The starting design was a 64-residue helical minibinder directed at RNA polymerase subunit sigma-70 from Bacteroidota. All structures and binding outcomes described here were computational predictions, not measurements.

Target sequence: MAGSKIDEWVMQYSDMLLRYALPRVHDREIAKDLVQETFVAAWRNIDHFRGEISEKNWLYTILKNKIIDHFRKAANRLTDSLPEIGEETAFRNNGHWKSENYPAAWGIDYNQGIESKEFYEVLDQCKSKLKDLQNMVFTMKYLEGAASEEICKVLHITPSNYWVLLHRAKVQLRSCLEKNWFLR

Starting binder sequence: SEKEELIRMIRERAEEVIREVKSESARIAARIILALFMEDDPFSISVEVLRRILEFVESLLKEN

Structure prediction before any mutation:
Amino acid sequence: MAGSKIDEWVMQYSDMLLRYALPRVHDREIAKDLVQETFVAAWRNIDHFRGEISEKNWLYTILKNKIIDHFRKAANRLTDSLPEIGEETAFRNNGHWKSENYPAAWGIDYNQGIESKEFYEVLDQCKSKLKDLQNMVFTMKYLEGAASEEICKVLHITPSNYWVLLHRAKVQLRSCLEKNWFLR
Amino acid sequence: SEKEELIRMIRERAEEVIREVKSESARIAARIILALFMEDDPFSISVEVLRRILEFVESLLKEN
């Protein structure tokens, strides 16, 4: 039963989940891996799925947590290039995406016109030019809707670093979208 | 001025997208427009770009 239900979900939801992950992680292979990990996690935990939320929302919740974990691991690798801190600090992140900040209504309603789809394609190209932490801060703030305190915890950055990274991301994205979307 | 009017319209339309449009993709795009173009120094943006931004935001209203 669990295997059959997961096979149905893979057929039905893979494209929707991939479209959610792609603008958030950039690398198509990473996005595919996160979507696959989502279905594996759903399979392992299907006995905990009570149907209190839709199967789409449950899969979306799992994928969102996988994306956050990806950002956490990516941020840890950036700080691990500074060996004085040590790897234990980089791996002691106990934060979870808070349920009240979960964007249940967005990301699963992939109802987009041609303009929205093209906009996100150009936005993704522009985001790929950002430094990794700049991109992660912007993505968590505006695509995931995370609070600044959570972003700082997950990425292991200070509030002052957060402000600088977000500002730099916004300046570069504004310029890039002007040139490549609005003036194309 | 024309810039003042365009900026006012962009804000109004983007906020309307956020309140009214069912599409989460459209609402996120509107929030990004506000964050990138309307929060910091919108008067430095050329009239031509402001017109294109307004057209884009108005297209998001139609995604319902």
């Amino acid at each position: 039963m669990a295997g059959s239900k997961i096979d149905e979900w893979v057929m039905q939801y893979s494209d929707m989940l991939l479209r959610y992950a792609l603008p958030r992680v950039h690398d198509r292979e990473i996005a595919k891996d996160l979507v696959q990990e989502t279905f594996v996690a759903a399979w392992r935990n299907i006995d905990h799925f009570r149907g209190e939320i839709s199967e789409k929302n449950w899969l979306y919740t799992i994928l969102k947590n996988k994306i956050i974990d990806h950002f956490r691991k990516a941020a840890n690798r950036l700080t691990d290039s500074l060996p004085e801190i040590g790897e234990e600090t980089a791996f002691r992140n106990n934060g979870h995406w808070k349920s009240e900040n979960y964007p249940a209504a967005w990301g699963i309603d992939y109802n987009q016109g041609i303009e929205s789809k093209e906009f996100y394609e150009v936005l993704d190209q522009c985001k790929s030019k950002l430094k990794d932490l700049q991109n992660m801060v912007f993505t968590m703030k505006y695509l995931e809707g995370a609070a600044s305190e959570e972003i700082c915890k997950v990425l292991h950055i200070t509030p002052s670093n957060y402000w600088v990274l977000l500002h730099r991301a916004k300046v570069q994205l504004r310029s890039c979208l002007e040139k490549n979307w609005f003036l194309r | 001025s024309e810039k003042e009017e365009l900026i006012r319209m962009i804000r109004e339309r983007a906020e309307e997208v956020i309140r009214e449009v069912k599409s989460e993709s459209a609402r996120i795009a509107a929030r990004i427009i506000l964050a990138l173009f309307m929060e910091d120094d919108p008067f430095s943006i050329s009239v031509e770009v402001l017109r294109r931004i307004l057209e884009f935001v108005e297209s998001l209203l139609k995604e319902n």

The binder lay against the target through its second and third helices and the loop between them. On the second helix, Ala29 faced target Phe119 and Tyr120, Leu36 rested on target Lys170 and Leu173, and Phe37 reached target Arg174, Leu177, Glu178 and Phe182. The acidic loop paired with target Lys170 and hydrogen-bonded to target Arg174. From the third helix, Arg52, Ile53 and Phe56 gathered around target Phe182. Each step below altered the parent sequence, meaning the best binder found up to that point.

## Step 1: D41Q+F56Y+E63V

Predicted binding strength for the D41Q+F56Y+E63V variant was level with the parent sequence. Gln41 kept the backbone hydrogen bond to target Arg174, and Tyr56, still aromatic, retained the packing of Phe56. Val63 gave up the hydrogen bonds to target Gly113 and Ser116, suggesting that these contributed little.

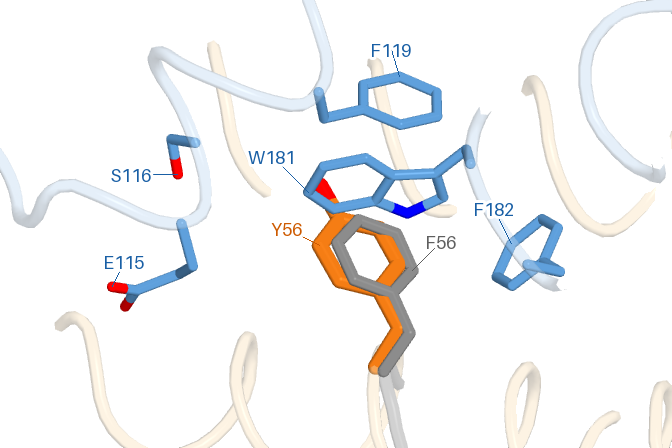
F56Y with target Glu115, Ser116, Phe119, Trp181 and Phe182; in all close-ups the old side chain is gray, the new one orange and the target's residues blue. Each close-up shows one of several predicted models, with close polar atoms joined by dashes; the description keeps to bonds found in a majority of the models.

## Step 2: R52K

R52K was expected to leave binding unchanged. Lys52 lost the hydrogen bond that arginine had made to the backbone of target Phe182 but still lay against that residue, which apparently sufficed.

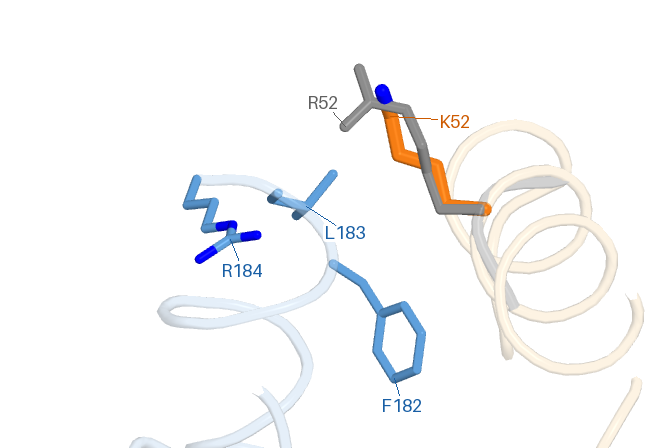
R52K beside target Phe182, Leu183 and Arg184.

## Step 3: I45S

With I45S on the binder, modelled binding stayed flat. Loop residue Ile45 had leaned on target Arg174, whereas Ser45 hydrogen-bonded to both Arg174 and Glu178. Against these charged residues, polar contacts may have compensated for the lost packing.

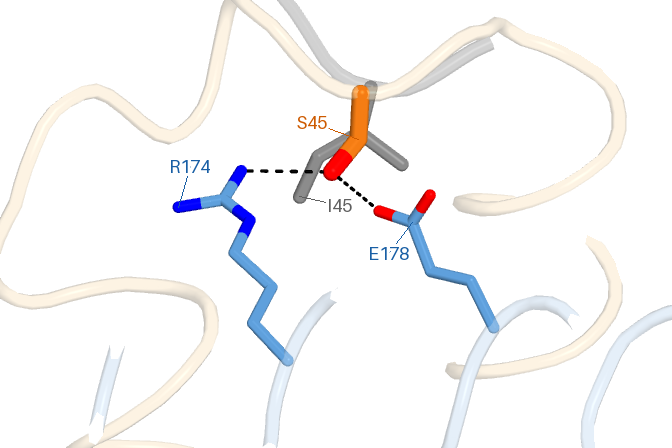
I45S with target Arg174 and Glu178.

## Step 4: P42I+I45Y+F56S

For P42I+I45Y+F56S, the prediction was reduced binding. Ser56 hydrogen-bonded to target Glu115 and Trp181 but no longer covered the aromatic cluster of Phe119, Trp181 and Phe182. In the loop, Ile42 made no lasting contact and Tyr45 engaged target Arg174, while binder Asp40 and Asp41 lost their backbone bonds to it. Either the missing ring or a disturbed loop could have been responsible.

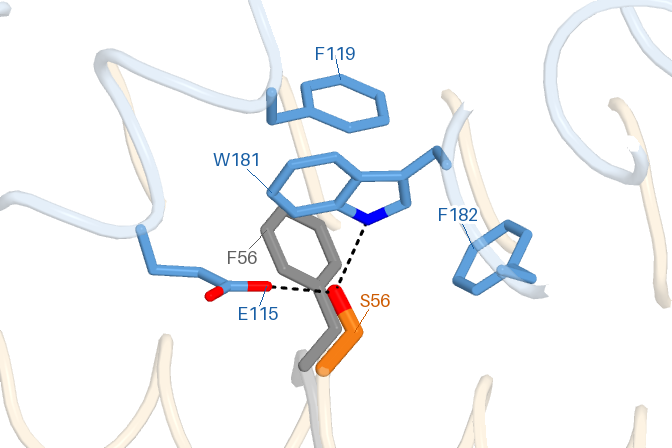
F56S with target Glu115, Phe119, Trp181 and Phe182.

## Step 5: A35G

The A35G variant seemed, by computation, to bind as strongly as the parent sequence. Removing this methyl group from the second helix ended its contact with target Tyr142, although the backbone bond to target Lys170 survived. Binder Ile32 now met Tyr142, perhaps making up the difference.

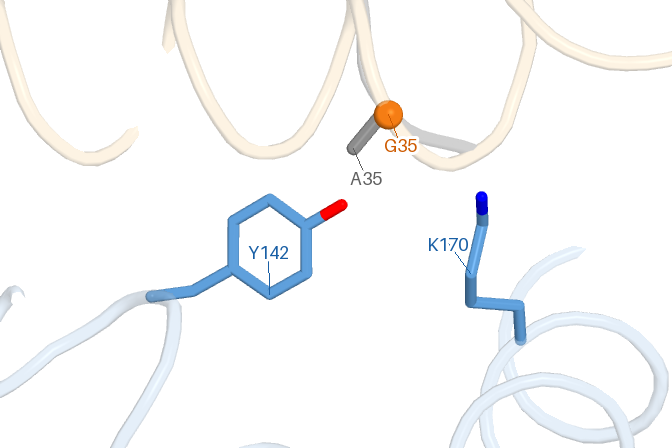
A35G near target Tyr142 and Lys170.

## Step 6: A35G+L36V+R52N

A35G+L36V+R52N was not predicted to alter binding. Gly35 behaved as before. Val36 kept target Leu173 and exchanged Lys170 for Phe138 and Arg174, so a smaller hydrophobic residue appeared adequate. Asn52 reproduced both the packing and the hydrogen bond of arginine at target Phe182.

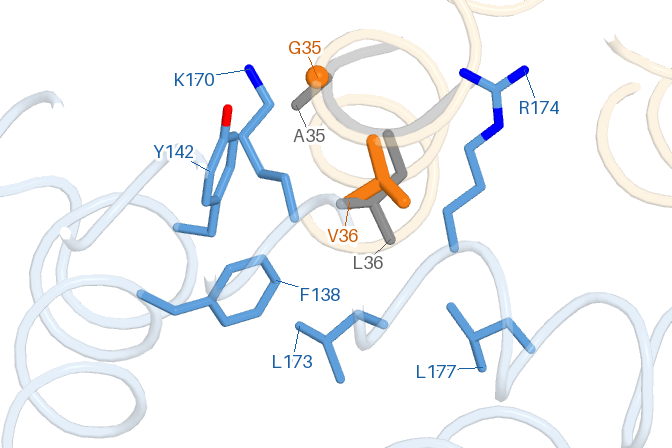
L36V and A35G with target Phe138, Tyr142, Lys170, Leu173, Arg174 and Leu177.

## Step 7: A29F+D41N+I45M

A29F+D41N+I45M held computed binding at the level of the parent sequence. Phe29 extended to target Ser116 while keeping Phe119 and Tyr120, but the backbone bonds from binder positions 25 and 29 to Tyr120 disappeared, as did the packing of Ile28. These changes may have cancelled out. Asn41 and Met45 preserved the existing contacts with target Arg174.

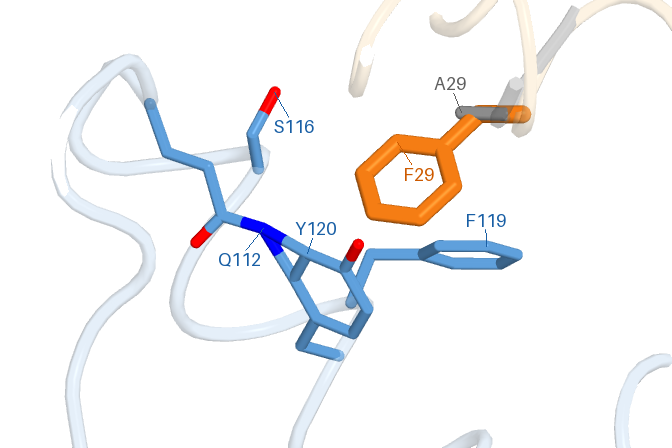
A29F with target Gln112, Ser116, Phe119 and Tyr120.

## Step 8: S44E+I53L+E63S

Modelling of S44E+I53L+E63S indicated no effect on binding. Glu44 only grazed target Arg174, to which serine had hydrogen-bonded, so opposite charges did not guarantee a salt bridge. Leu53 took the place of isoleucine against target Phe182. Ser63 left the target, again suggesting that the binder's tail was dispensable for binding.

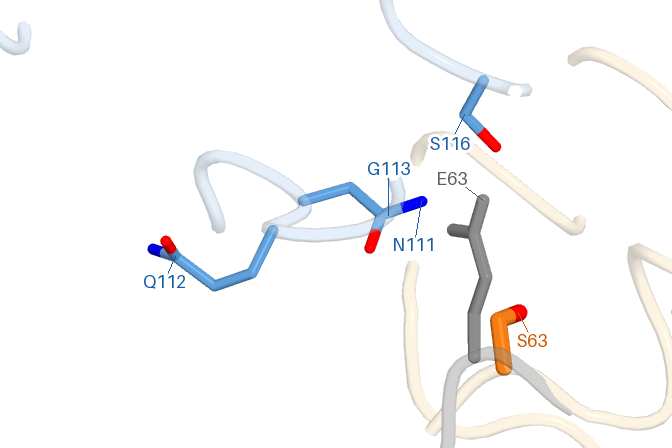
E63S near target Asn111, Gln112, Gly113 and Ser116.

## Step 9: E24T+S25E+D40E

Binding strength for the E24T+S25E+D40E variant was predicted to match the parent sequence. At the start of the second helix, Thr24 gained contacts with target Ala105 and Trp106, and Glu25 added a salt bridge to target Arg24 and packing on Tyr110. Glu40 lost the salt bridge to target Lys170. The new peripheral contacts were either weak or offset by that loss.

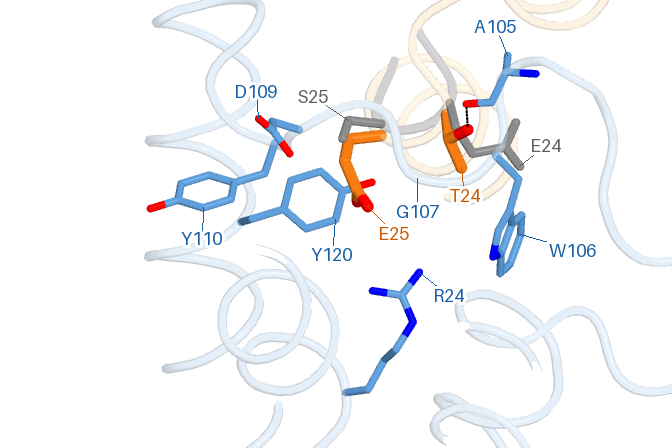
S25E and E24T with target Arg24, Ala105, Trp106, Asp109, Tyr110 and Tyr120.

## Step 10: V49K

The expectation for V49K was unchanged binding. On the third helix, Val49 had touched target Glu178 and Leu183; Lys49 lay on Phe182 instead, without pairing with the glutamate. Its long aliphatic stem plausibly replaced the lost nonpolar contact.

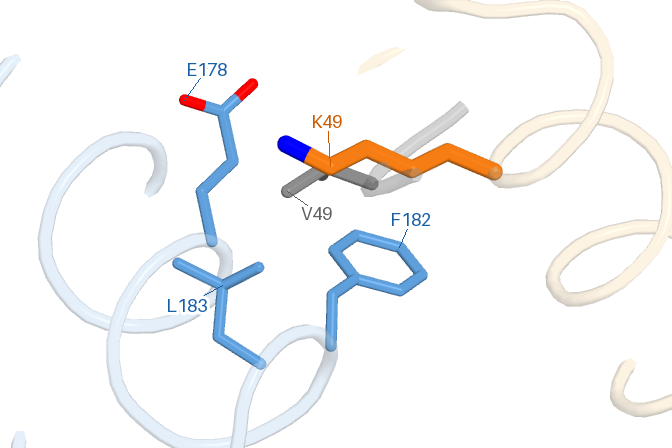
V49K with target Glu178, Phe182 and Leu183.

## Step 11: S23L+E24D+E48K

With S23L+E24D+E48K, predicted binding was flat relative to the parent sequence. Leu23 reached target Asp109 and Gln112, and Asp24 met target Trp106, where the original residues had made little or no contact. Lys48 stayed on target Leu183 despite the charge reversal, consistent with a contact made through the side chain's carbon atoms.

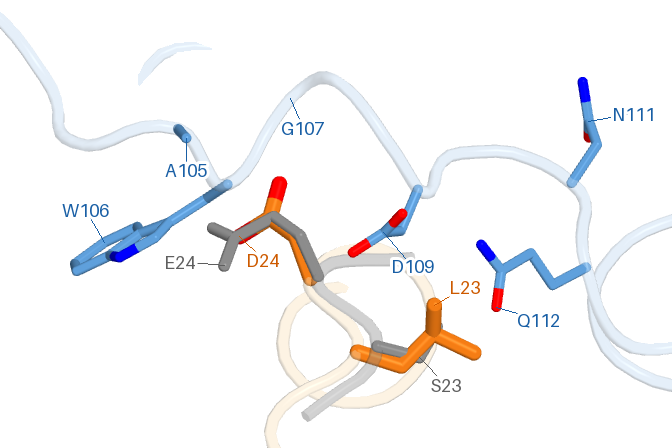
E24D and S23L with target Ala105, Trp106, Asp109, Asn111 and Gln112.

## Step 12: E24K

For E24K, the prediction was enhanced binding, and this variant became the parent sequence. Glu24 had only brushed target Ala105 and Gly107, and Lys24 had no persistent partner, so the contacts did not explain the gain. A positive charge in the vicinity of target Asp109 may have helped at longer range.

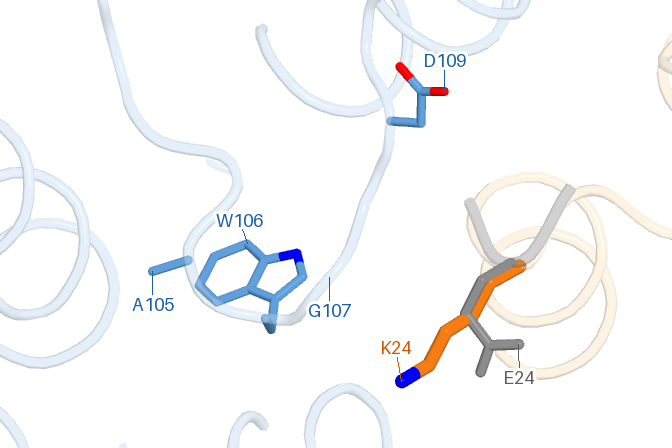
E24K near target Ala105, Trp106, Gly107 and Asp109.

## Step 13: I53V

Computed binding strength for the I53V variant was about that of the new parent sequence. The shorter Val53 still reached target Phe182. Binder Asp41 and Ser44 lost their hydrogen bonds to target Arg174 without evident cost.

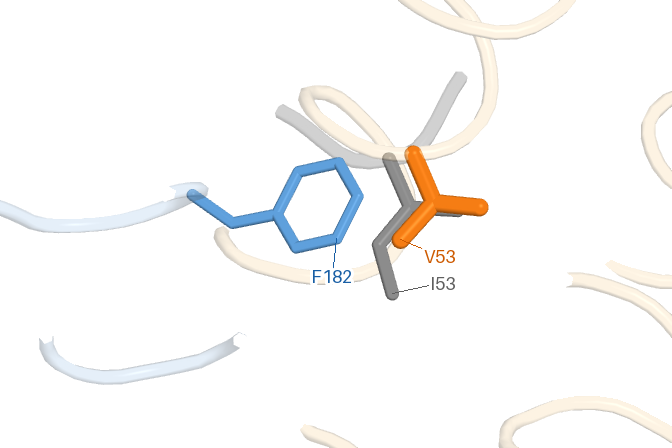
I53V against target Phe182.

## Step 14: L36S+F37I+E39S

L36S+F37I+E39S was expected to weaken binding greatly. Ser36 lost the firm contacts of leucine with target Lys170, Leu173 and Arg174. Ile37 kept Arg174, Leu177 and Phe182 but not Glu178, and Ser39 could not maintain the salt bridge to Lys170. Stripping hydrophobic bulk and a charge pair from the middle of the interface was the likely cause, though no substitution was tested alone.

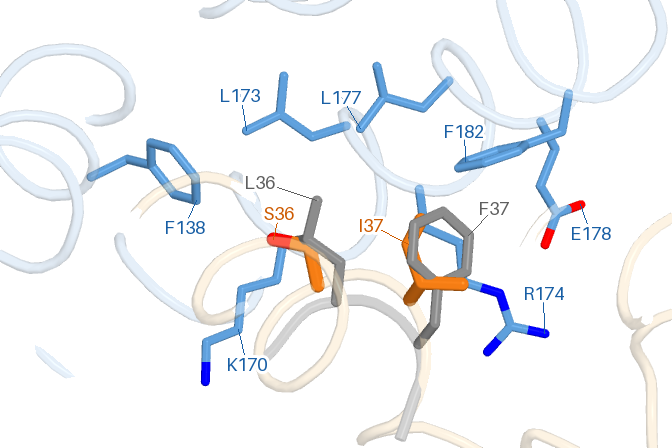
F37I and L36S with target Phe138, Lys170, Leu173, Arg174, Leu177, Glu178 and Phe182.

## Step 15: A29R+R31E+D40H

With A29R+R31E+D40H on the binder, modelled binding rose, and all three substitutions joined E24K in the parent sequence. Arg29 lay across target Ser116, Phe119 and Tyr120, an aromatic surface that can suit a flat, cationic guanidinium group. Binder Ser25 gained a hydrogen bond to Tyr120, while Ile28 drew away from it. Position 31 had no stable target contact before or after, and His40 kept the backbone bond to target Arg174. Because Phe29 had reached the same residues without benefit, added bulk seemed an insufficient explanation, and no single substitution could be credited.

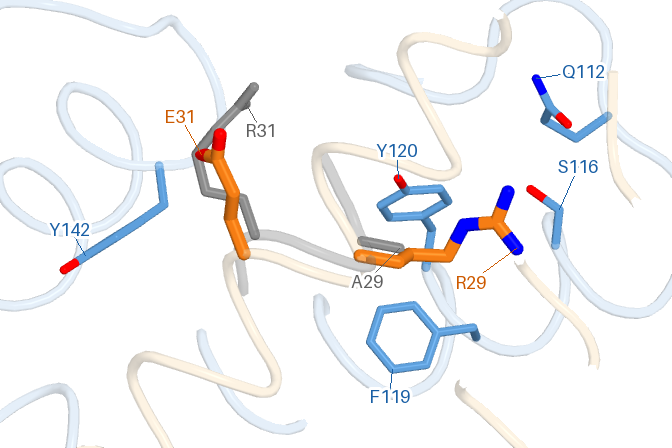
A29R and R31E with target Gln112, Ser116, Phe119, Tyr120 and Tyr142.

## Step 16: I28T+F37M+I53K

For I28T+F37M+I53K, the prediction was sharply reduced binding. Thr28, like isoleucine, remained marginal. Met37 lost target Phe182 and scarcely reached Arg174, both of which phenylalanine had covered. Lys53 stayed on Phe182 and formed a salt bridge with target Glu178, and binder Glu39 gained a hydrogen bond to target His167. These additions apparently could not offset the missing ring, the cost of placing a charge at a hydrophobic position, or both.

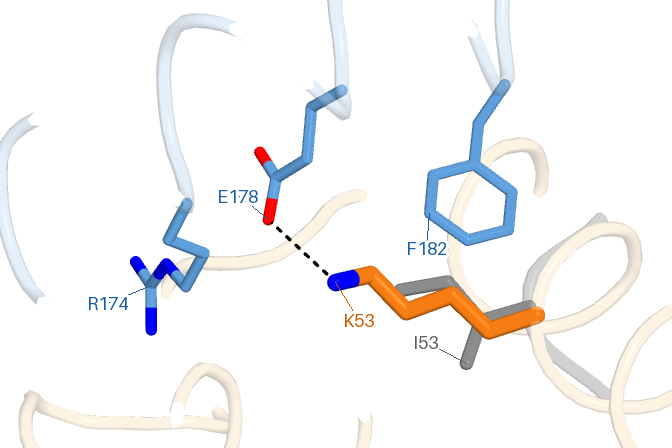
I53K with target Arg174, Glu178 and Phe182.

## The final design and the target's preferences

The best design carried E24K+A29R+R31E+D40H. It was predicted to bind far better than the starting design, with a confidently modelled interface.

Final binder sequence: SEKEELIRMIRERAEEVIREVKSKSARIRAEIILALFMEHDPFSISVEVLRRILEFVESLLKEN

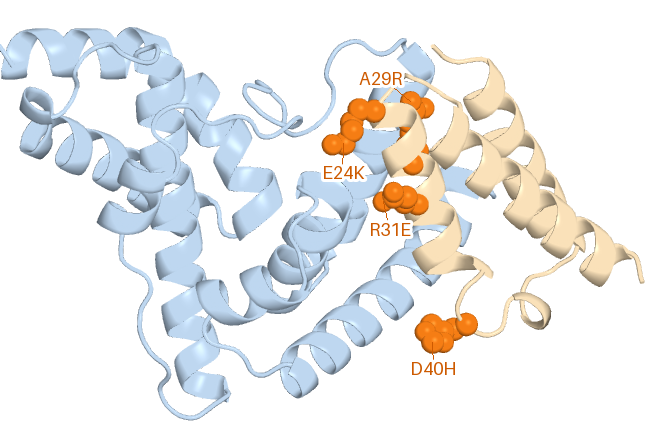
The final complex, with the target in pale blue, the binder in pale orange and side chains differing from the start as orange spheres.

The predictions favored a hydrophobic center, with Leu or Val at binder position 36 against target Leu173, Phe at 37 between target Arg174 and Phe182, an aliphatic residue at 53, and Phe or Tyr at 56 against target Phe119, Trp181 and Phe182. Binder Ile32 and Ile33 adjoined this center but were never varied. Around it, the favored design kept Glu39 paired with target Lys170 and the loop backbone bonded to target Arg174. It also had Lys24, the only gain traced to a single substitution, and Arg29 over target Phe119 and Tyr120, introduced together with Glu31 and His40. Binder positions 35, 41, 44, 45, 48, 49, 52 and 63 tolerated change.

The predictions argued against replacing Phe37, which was altered in both large losses, and against polar residues at 36, 53 or 56, although each of these was tested only in combination. New hydrogen bonds and salt bridges did not rescue predicted binding when central packing was lost.